# Fitting a minibinder to a charged helical surface

A binder at this site had to cover exposed leucine, isoleucine and methionine side chains while accommodating the glutamates and arginines among them, whose charges are costly to bury. The target was a PARP alpha-helical domain-containing protein from Caldilineae, and the binder was a 63-residue miniprotein. All structures and binding effects described here were computed, not measured.

Target sequence: MTTLTLKSSRQQPLRPLIEAALENELRVLDAGIRRTEERLRAFEEKYTLSSDEFLRLVEQDALPETMETIEWLGELRLLERLREKANTLREIQFAN

Starting binder: MEERERLGLSYWFRISEELFDKLYSNPLYSGMSDDAFREVFKEYLRLLFSMSREEIEEILESL

Backbone model:
Amino acid sequence: MTTLTLKSSRQQPLRPLIEAALENELRVLDAGIRRTEERLRAFEEKYTLSSDEFLRLVEQDALPETMETIEWLGELRLLERLREKANTLREIQFAN
Amino acid sequence: MEERERLGLSYWFRISEELFDKLYSNPLYSGMSDDAFREVFKEYLRLLFSMSREEIEEILESL
Repeated sequence: MTTLTLKSSRQQPLRPLIEAALENELRVLDAGIRRTEERLRAFEEKYTLSSDEFLRLVEQDALPETMETIEWLGELRLLERLREKANTLREIQFAN
Repeated sequence: MEERERLGLSYWFRISEELFDKLYSNPLYSGMSDDAFREVFKEYLRLLFSMSREEIEEILESL
């Protein structure tokens, strides 16, 4: 569990400002996740492979090493991290 | 059509993870939009693809 204490010398309440910033960031993240999922679907359709099947073949070194298959790996990495970031931000709870 | 050393997609799976983590935590990139970061990450992958294993590892260590 991670806890942060935020302080400001200003009298304005911090919580509404931080909540609004988090909500905006989550909207941006969700849009990016959607675009990444669309790119992955295009790879899956082209190769007639699900991304799970693709990753199993990657572990076996059973697919051609091309810039395109490397880009597919990159999109999967990006999707994983965008989802992780979005989930982390969604789980934030304000103690006060 | 250029011939290059074949390192295997399992190697590239590990490289993409290390590259992502180093760029994502790097102060030069921490203020980027996700779209801009995506382009930087993809351009680095393209750059590394043109390199030898030794060069790839040197760049990753320098990040």

The binder met the target through its first and third helices and its N-terminal loop. Each mutant was made from, and compared with, the best design so far, called the reference.

## Phenylalanine 13 to glutamine

Phe13, in the binder's first helix, lay against target Leu55, Leu73 and Arg77. Glutamine was predicted to be tolerated, leaving the reference unchanged. It touched target Val58 and Leu73, while binder Asp21 gained a salt bridge to Arg77, perhaps offsetting the missing ring.

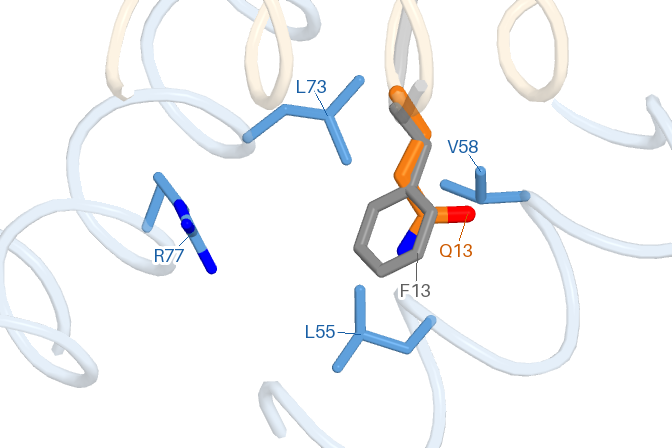
Phenylalanine 13 (gray) to glutamine (orange), with target Leu55, Val58, Leu73 and Arg77 in blue. The close-ups each come from a single predicted structure, whose polar contacts are dashed; the text goes by what most predictions agree on, which may be fewer bonds.

## Glutamate 17 to tyrosine

One turn along, binder Glu17 rested on target Arg77. The calculation was indifferent to tyrosine. The ring kept that contact and hydrogen-bonded to target Glu80, but binder Phe13 lost its hold on Arg77, so gain and loss may have cancelled.

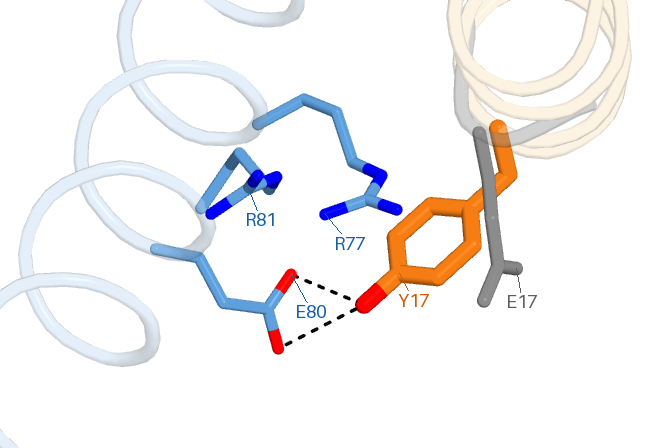
Glutamate 17 to tyrosine, beside target Arg77, Glu80 and Arg81.

## Phenylalanine 49 to leucine

In the binder's third helix, Phe49 covered target Thr66, Met67 and Ile70. Leucine was disfavored by the calculation and was dropped. It reached Met67 and Ile70 but not Thr66, suggesting that a branched side chain covered this patch less well than a broad ring.

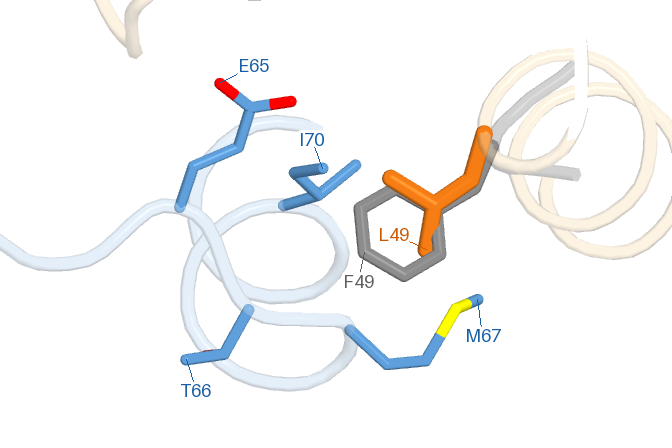
Phenylalanine 49 to leucine, with target Glu65, Thr66, Met67 and Ile70.

## Phenylalanine 13 to tyrosine

This replacement added a hydroxyl to the binder ring lying on target Leu55, Leu73 and Arg77. The predicted effect was neutral, and phenylalanine stayed. Tyrosine preserved those contacts and added target Val58, apparently too modest a change to matter.

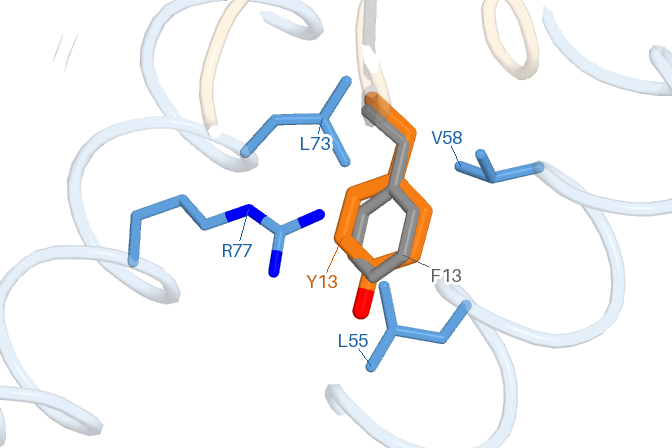
Phenylalanine 13 to tyrosine, among target Leu55, Val58, Leu73 and Arg77.

## Aspartate 35 to tyrosine

Asp35, in the binder's third helix, formed a salt bridge with target Arg35. The tyrosine mutant came out level with the reference and was not kept. Its ring found no lasting partner, so the lost bridge was probably worth little, as is common for ion pairs exposed to water.

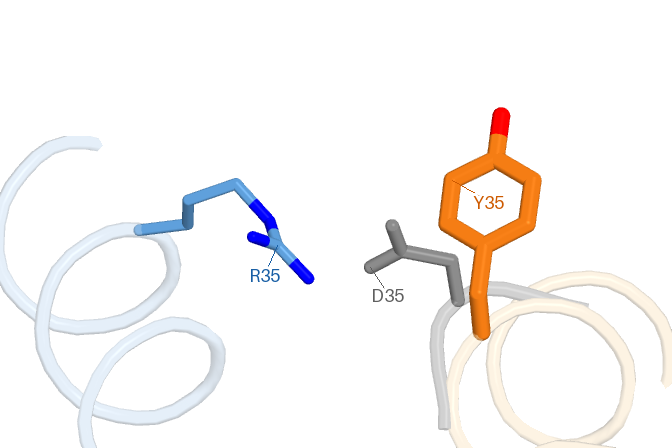
Aspartate 35 to tyrosine, near target Arg35.

## Aspartate 35 to asparagine

Asparagine retained the size of binder Asp35 but removed the charge that paired with target Arg35. It too was predicted to be tolerated, without displacing the reference. The amide made no persistent target contact, which again suggested a dispensable bridge.

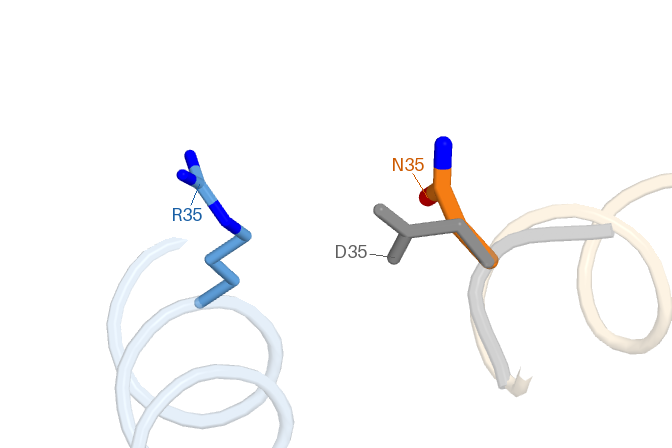
Aspartate 35 to asparagine, near target Arg35.

## Phenylalanine 20 to alanine

Phe20, in the binder's first helix, pressed against target Arg77, Leu78 and Arg81. Cutting it back to alanine was predicted to be advantageous, and this mutant became the reference.

Ala20 only grazed Arg81, but binder Phe37 and Phe41 now reached target Leu78, and binder Phe13 reached target Val58. The bulky ring may have been holding its neighbors away from the surface, so that removing it let both helices settle.

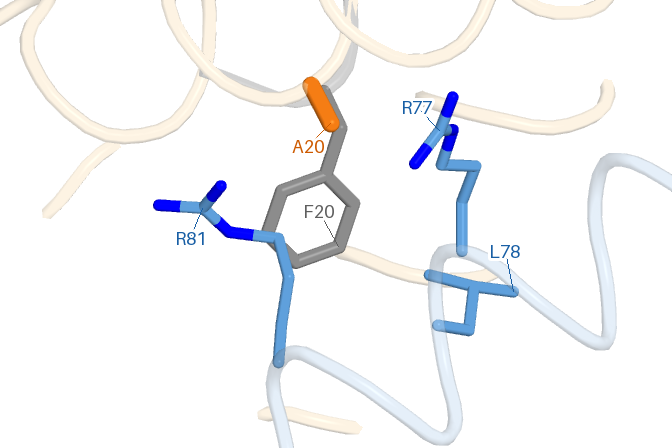
Phenylalanine 20 to alanine, facing target Arg77, Leu78 and Arg81.

## Phenylalanine 13 to tryptophan

With Ala20 in place, binder Phe13 touched target Leu55, Val58, Leu73 and Arg77. The tryptophan mutant was superior by the score and became the reference, carrying both replacements forward.

The indole kept those partners and extended to target Leu76, while binder Leu9 gained target Leu73. Wider nonpolar coverage probably outweighed the loss of a salt bridge between binder Lys42 and target Glu75.

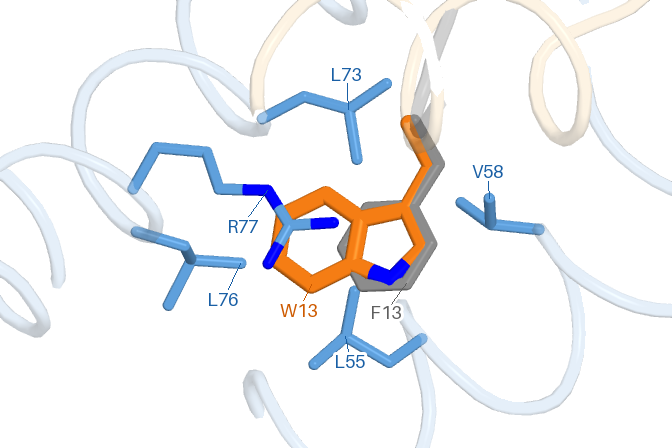
Phenylalanine 13 to tryptophan, among target Leu55, Val58, Leu73, Leu76 and Arg77.

## Phenylalanine 49 to tyrosine

In this reference, binder Phe49 spanned target Glu65, Thr66, Met67 and Ile70. Tyrosine made no appreciable difference to the prediction and was not adopted. It covered the same residues, consistent with this patch preferring an aromatic ring, with or without a hydroxyl.

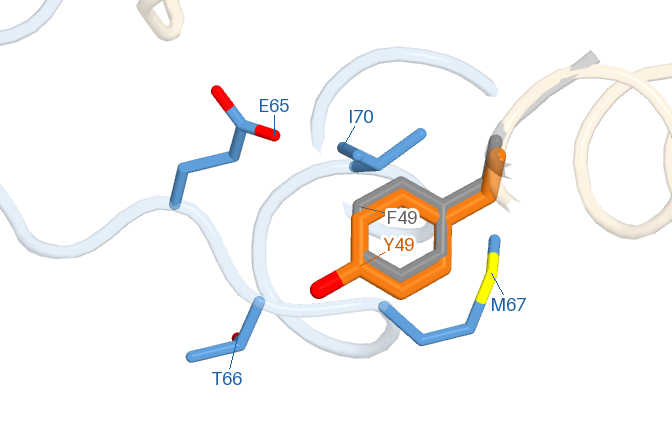
Phenylalanine 49 to tyrosine, with target Glu65, Thr66, Met67 and Ile70.

## Tryptophan 12 to lysine

Trp12, in the binder's first helix, hydrogen-bonded to target Glu65 and lay against both it and Ile70. The predicted effect of lysine was strongly negative, so tryptophan stayed.

Lysine formed a salt bridge with Glu65 but missed Ile70, and the backbone hydrogen bond from binder Leu7 to Glu65 disappeared. A complementary charge apparently could not replace a rigid ring that offered both a hydrogen bond donor and a nonpolar face.

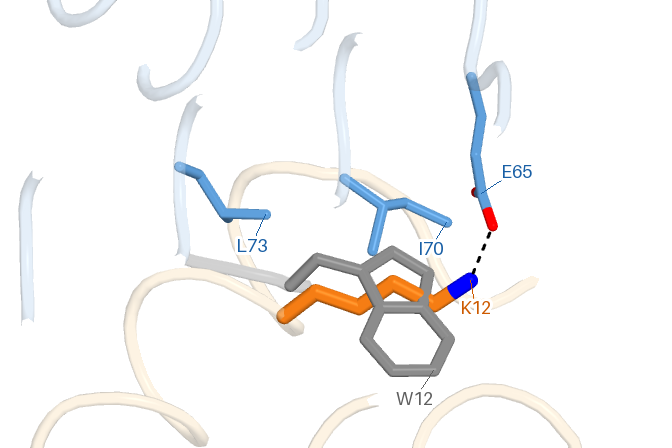
Tryptophan 12 to lysine, beside target Glu65, Ile70 and Leu73.

## Serine 16 to valine

Ser16, also in the binder's first helix, hydrogen-bonded to target Arg77. Valine was neither favored nor disfavored, and serine remained. The new side chain nestled against target Leu73, Gly74 and Arg77, in what looked like an even trade of a polar bond for packing.

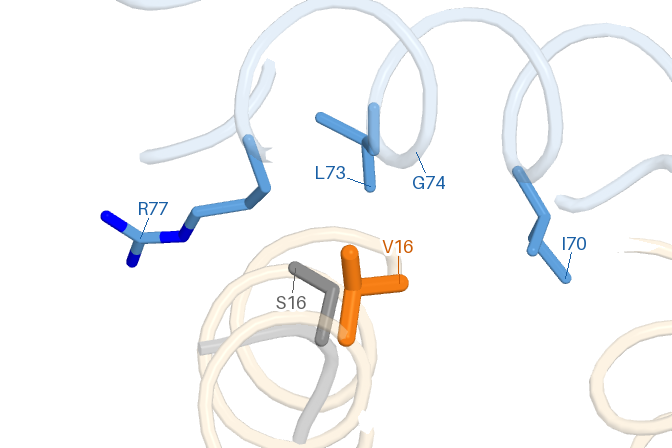
Serine 16 to valine, with target Ile70, Leu73, Gly74 and Arg77.

## Glutamate 17 to glutamine

Binder Glu17 by now formed a salt bridge with target Arg77 as well as leaning on it. Glutamine was equivalent by the score and was set aside. It maintained the packing and hydrogen-bonded to Arg77, implying that the charge was not essential.

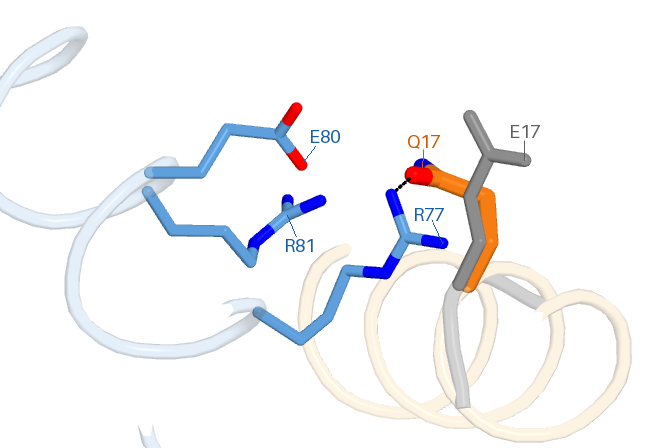
Glutamate 17 to glutamine, beside target Arg77, Glu80 and Arg81.

## Arginine 6 to lysine

Arg6, in the binder's N-terminal loop, only brushed target Glu65. Lysine was predicted to be tolerated, and the reference stood. It lay along Glu65 and hydrogen-bonded to its backbone, while binder Arg4 gained a salt bridge to the same glutamate. The contacts did not explain why these additions brought no benefit.

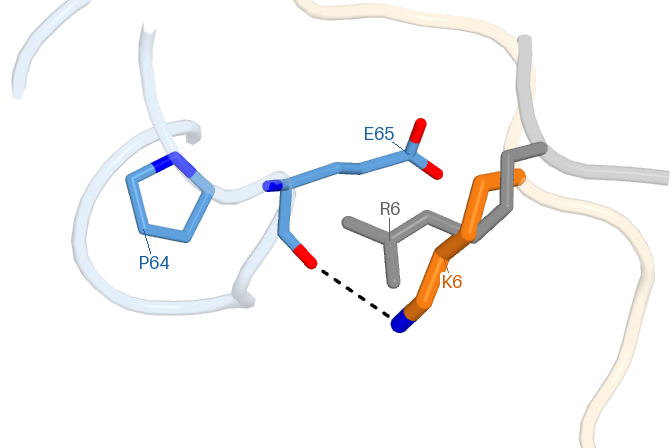
Arginine 6 to lysine, near target Pro64 and Glu65.

## Arginine 6 to glutamine

Glutamine removed the positive charge of binder Arg6 from the fringe of target Glu65. The calculation showed no clear preference, so arginine stayed. Glutamine made similarly glancing contact, and binder Arg4 again paired with Glu65, possibly compensating.

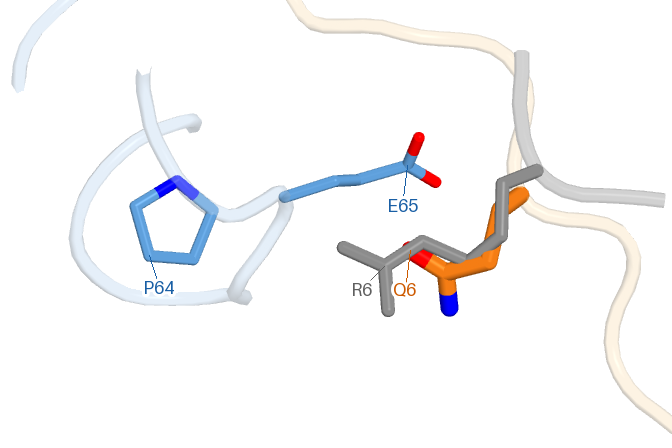
Arginine 6 to glutamine, near target Pro64 and Glu65.

## Arginine 6 to isoleucine

Isoleucine put a nonpolar branch where binder Arg6 skimmed target Glu65. Its predicted effect was also neutral, and it was not retained. It rested against Glu65, with some contacts reshuffled elsewhere. Such tolerance of charged, polar and nonpolar residues suggested a peripheral position.

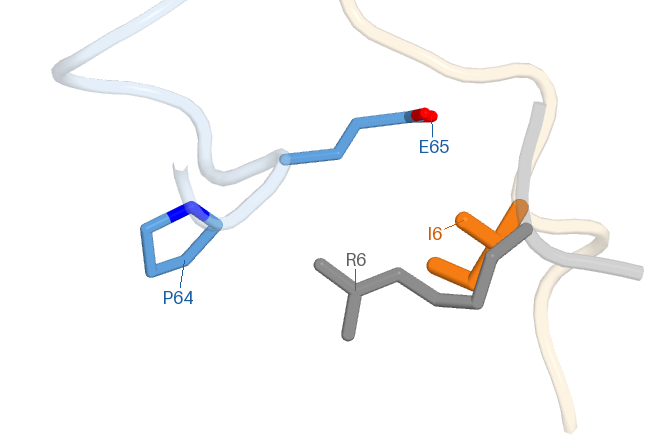
Arginine 6 to isoleucine, near target Pro64 and Glu65.

## Tryptophan 12 to threonine

Threonine replaced the indole of binder Trp12, which bridged target Glu65 and Ile70. This was predicted to be severely damaging, and the mutant was discarded. It could not be placed reliably on the target, so its contacts were unknown. Presumably threonine, like lysine, could not serve both partners at once.

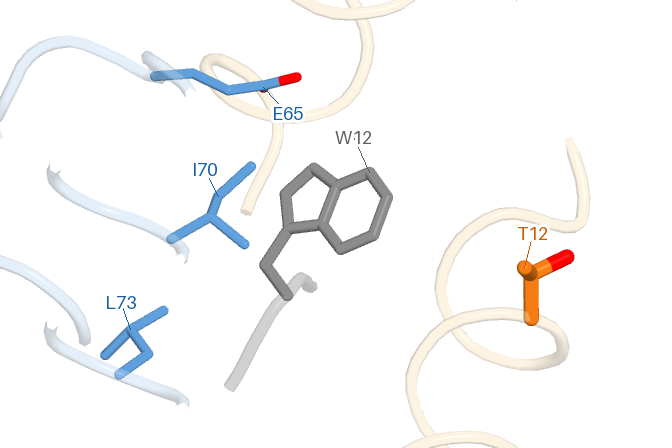
Tryptophan 12 to threonine, overlaid on the reference pose, with target Glu65, Ile70 and Leu73.

## Serine 10 to lysine

Near the start of the binder's first helix, Ser10 made both backbone and side-chain hydrogen bonds to target Asp61. Lysine was about equal by the score and was not carried forward. The backbone bond survived, and binder Leu9 picked up target Phe54, so the serine hydroxyl seemed expendable.

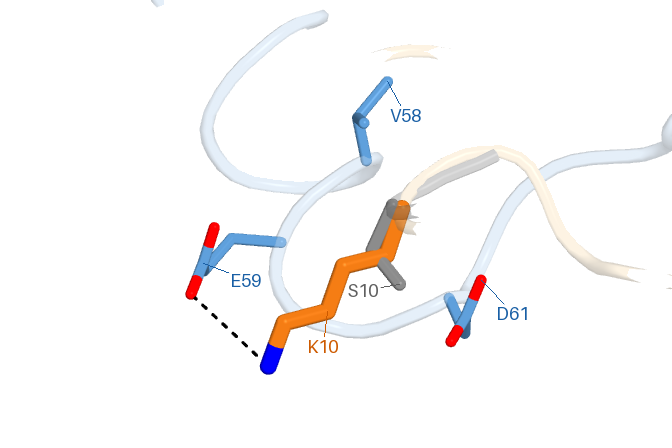
Serine 10 to lysine, beside target Val58, Glu59 and Asp61.

## The resulting design and what the site preferred

The best design combined phenylalanine 20 to alanine with phenylalanine 13 to tryptophan. It was far superior to the start by the score, and its interface was predicted with confidence.

Final binder: MEERERLGLSYWWRISEELADKLYSNPLYSGMSDDAFREVFKEYLRLLFSMSREEIEEILESL

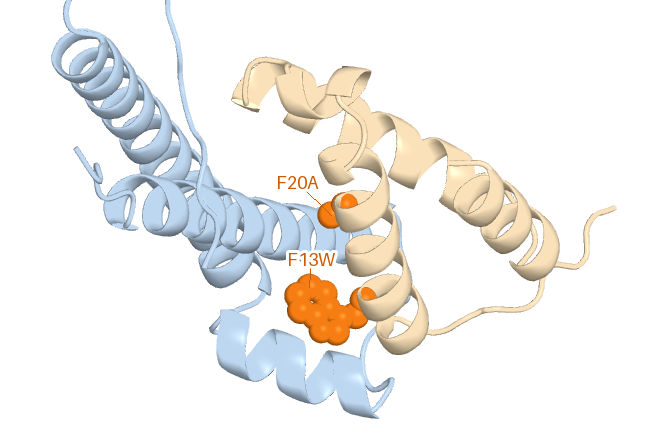
The final complex, with the target pale blue, the binder pale orange, and the binder's Trp13 and Ala20 side chains as orange spheres.

The predictions favored aromatic rings at three binder positions. Tryptophan at 12 engaged target Glu65 and Ile70, tryptophan at 13 covered the patch around target Leu55, Leu73 and Leu76, and phenylalanine or tyrosine at 49 spanned target Thr66, Met67 and Ile70. At 20 they favored a small residue, which apparently let binder Phe37 and Phe41 close on target Leu78. Trp13 was examined only alongside Ala20, and binder Leu9, though closely packed, was never varied.

Binder positions 6, 10, 16, 17 and 35 accepted every replacement tried, with no clear gain. The predictions argued against a bulky phenylalanine at 20, against leucine at 49 and, above all, against giving up the indole at 12, even for a salt bridge.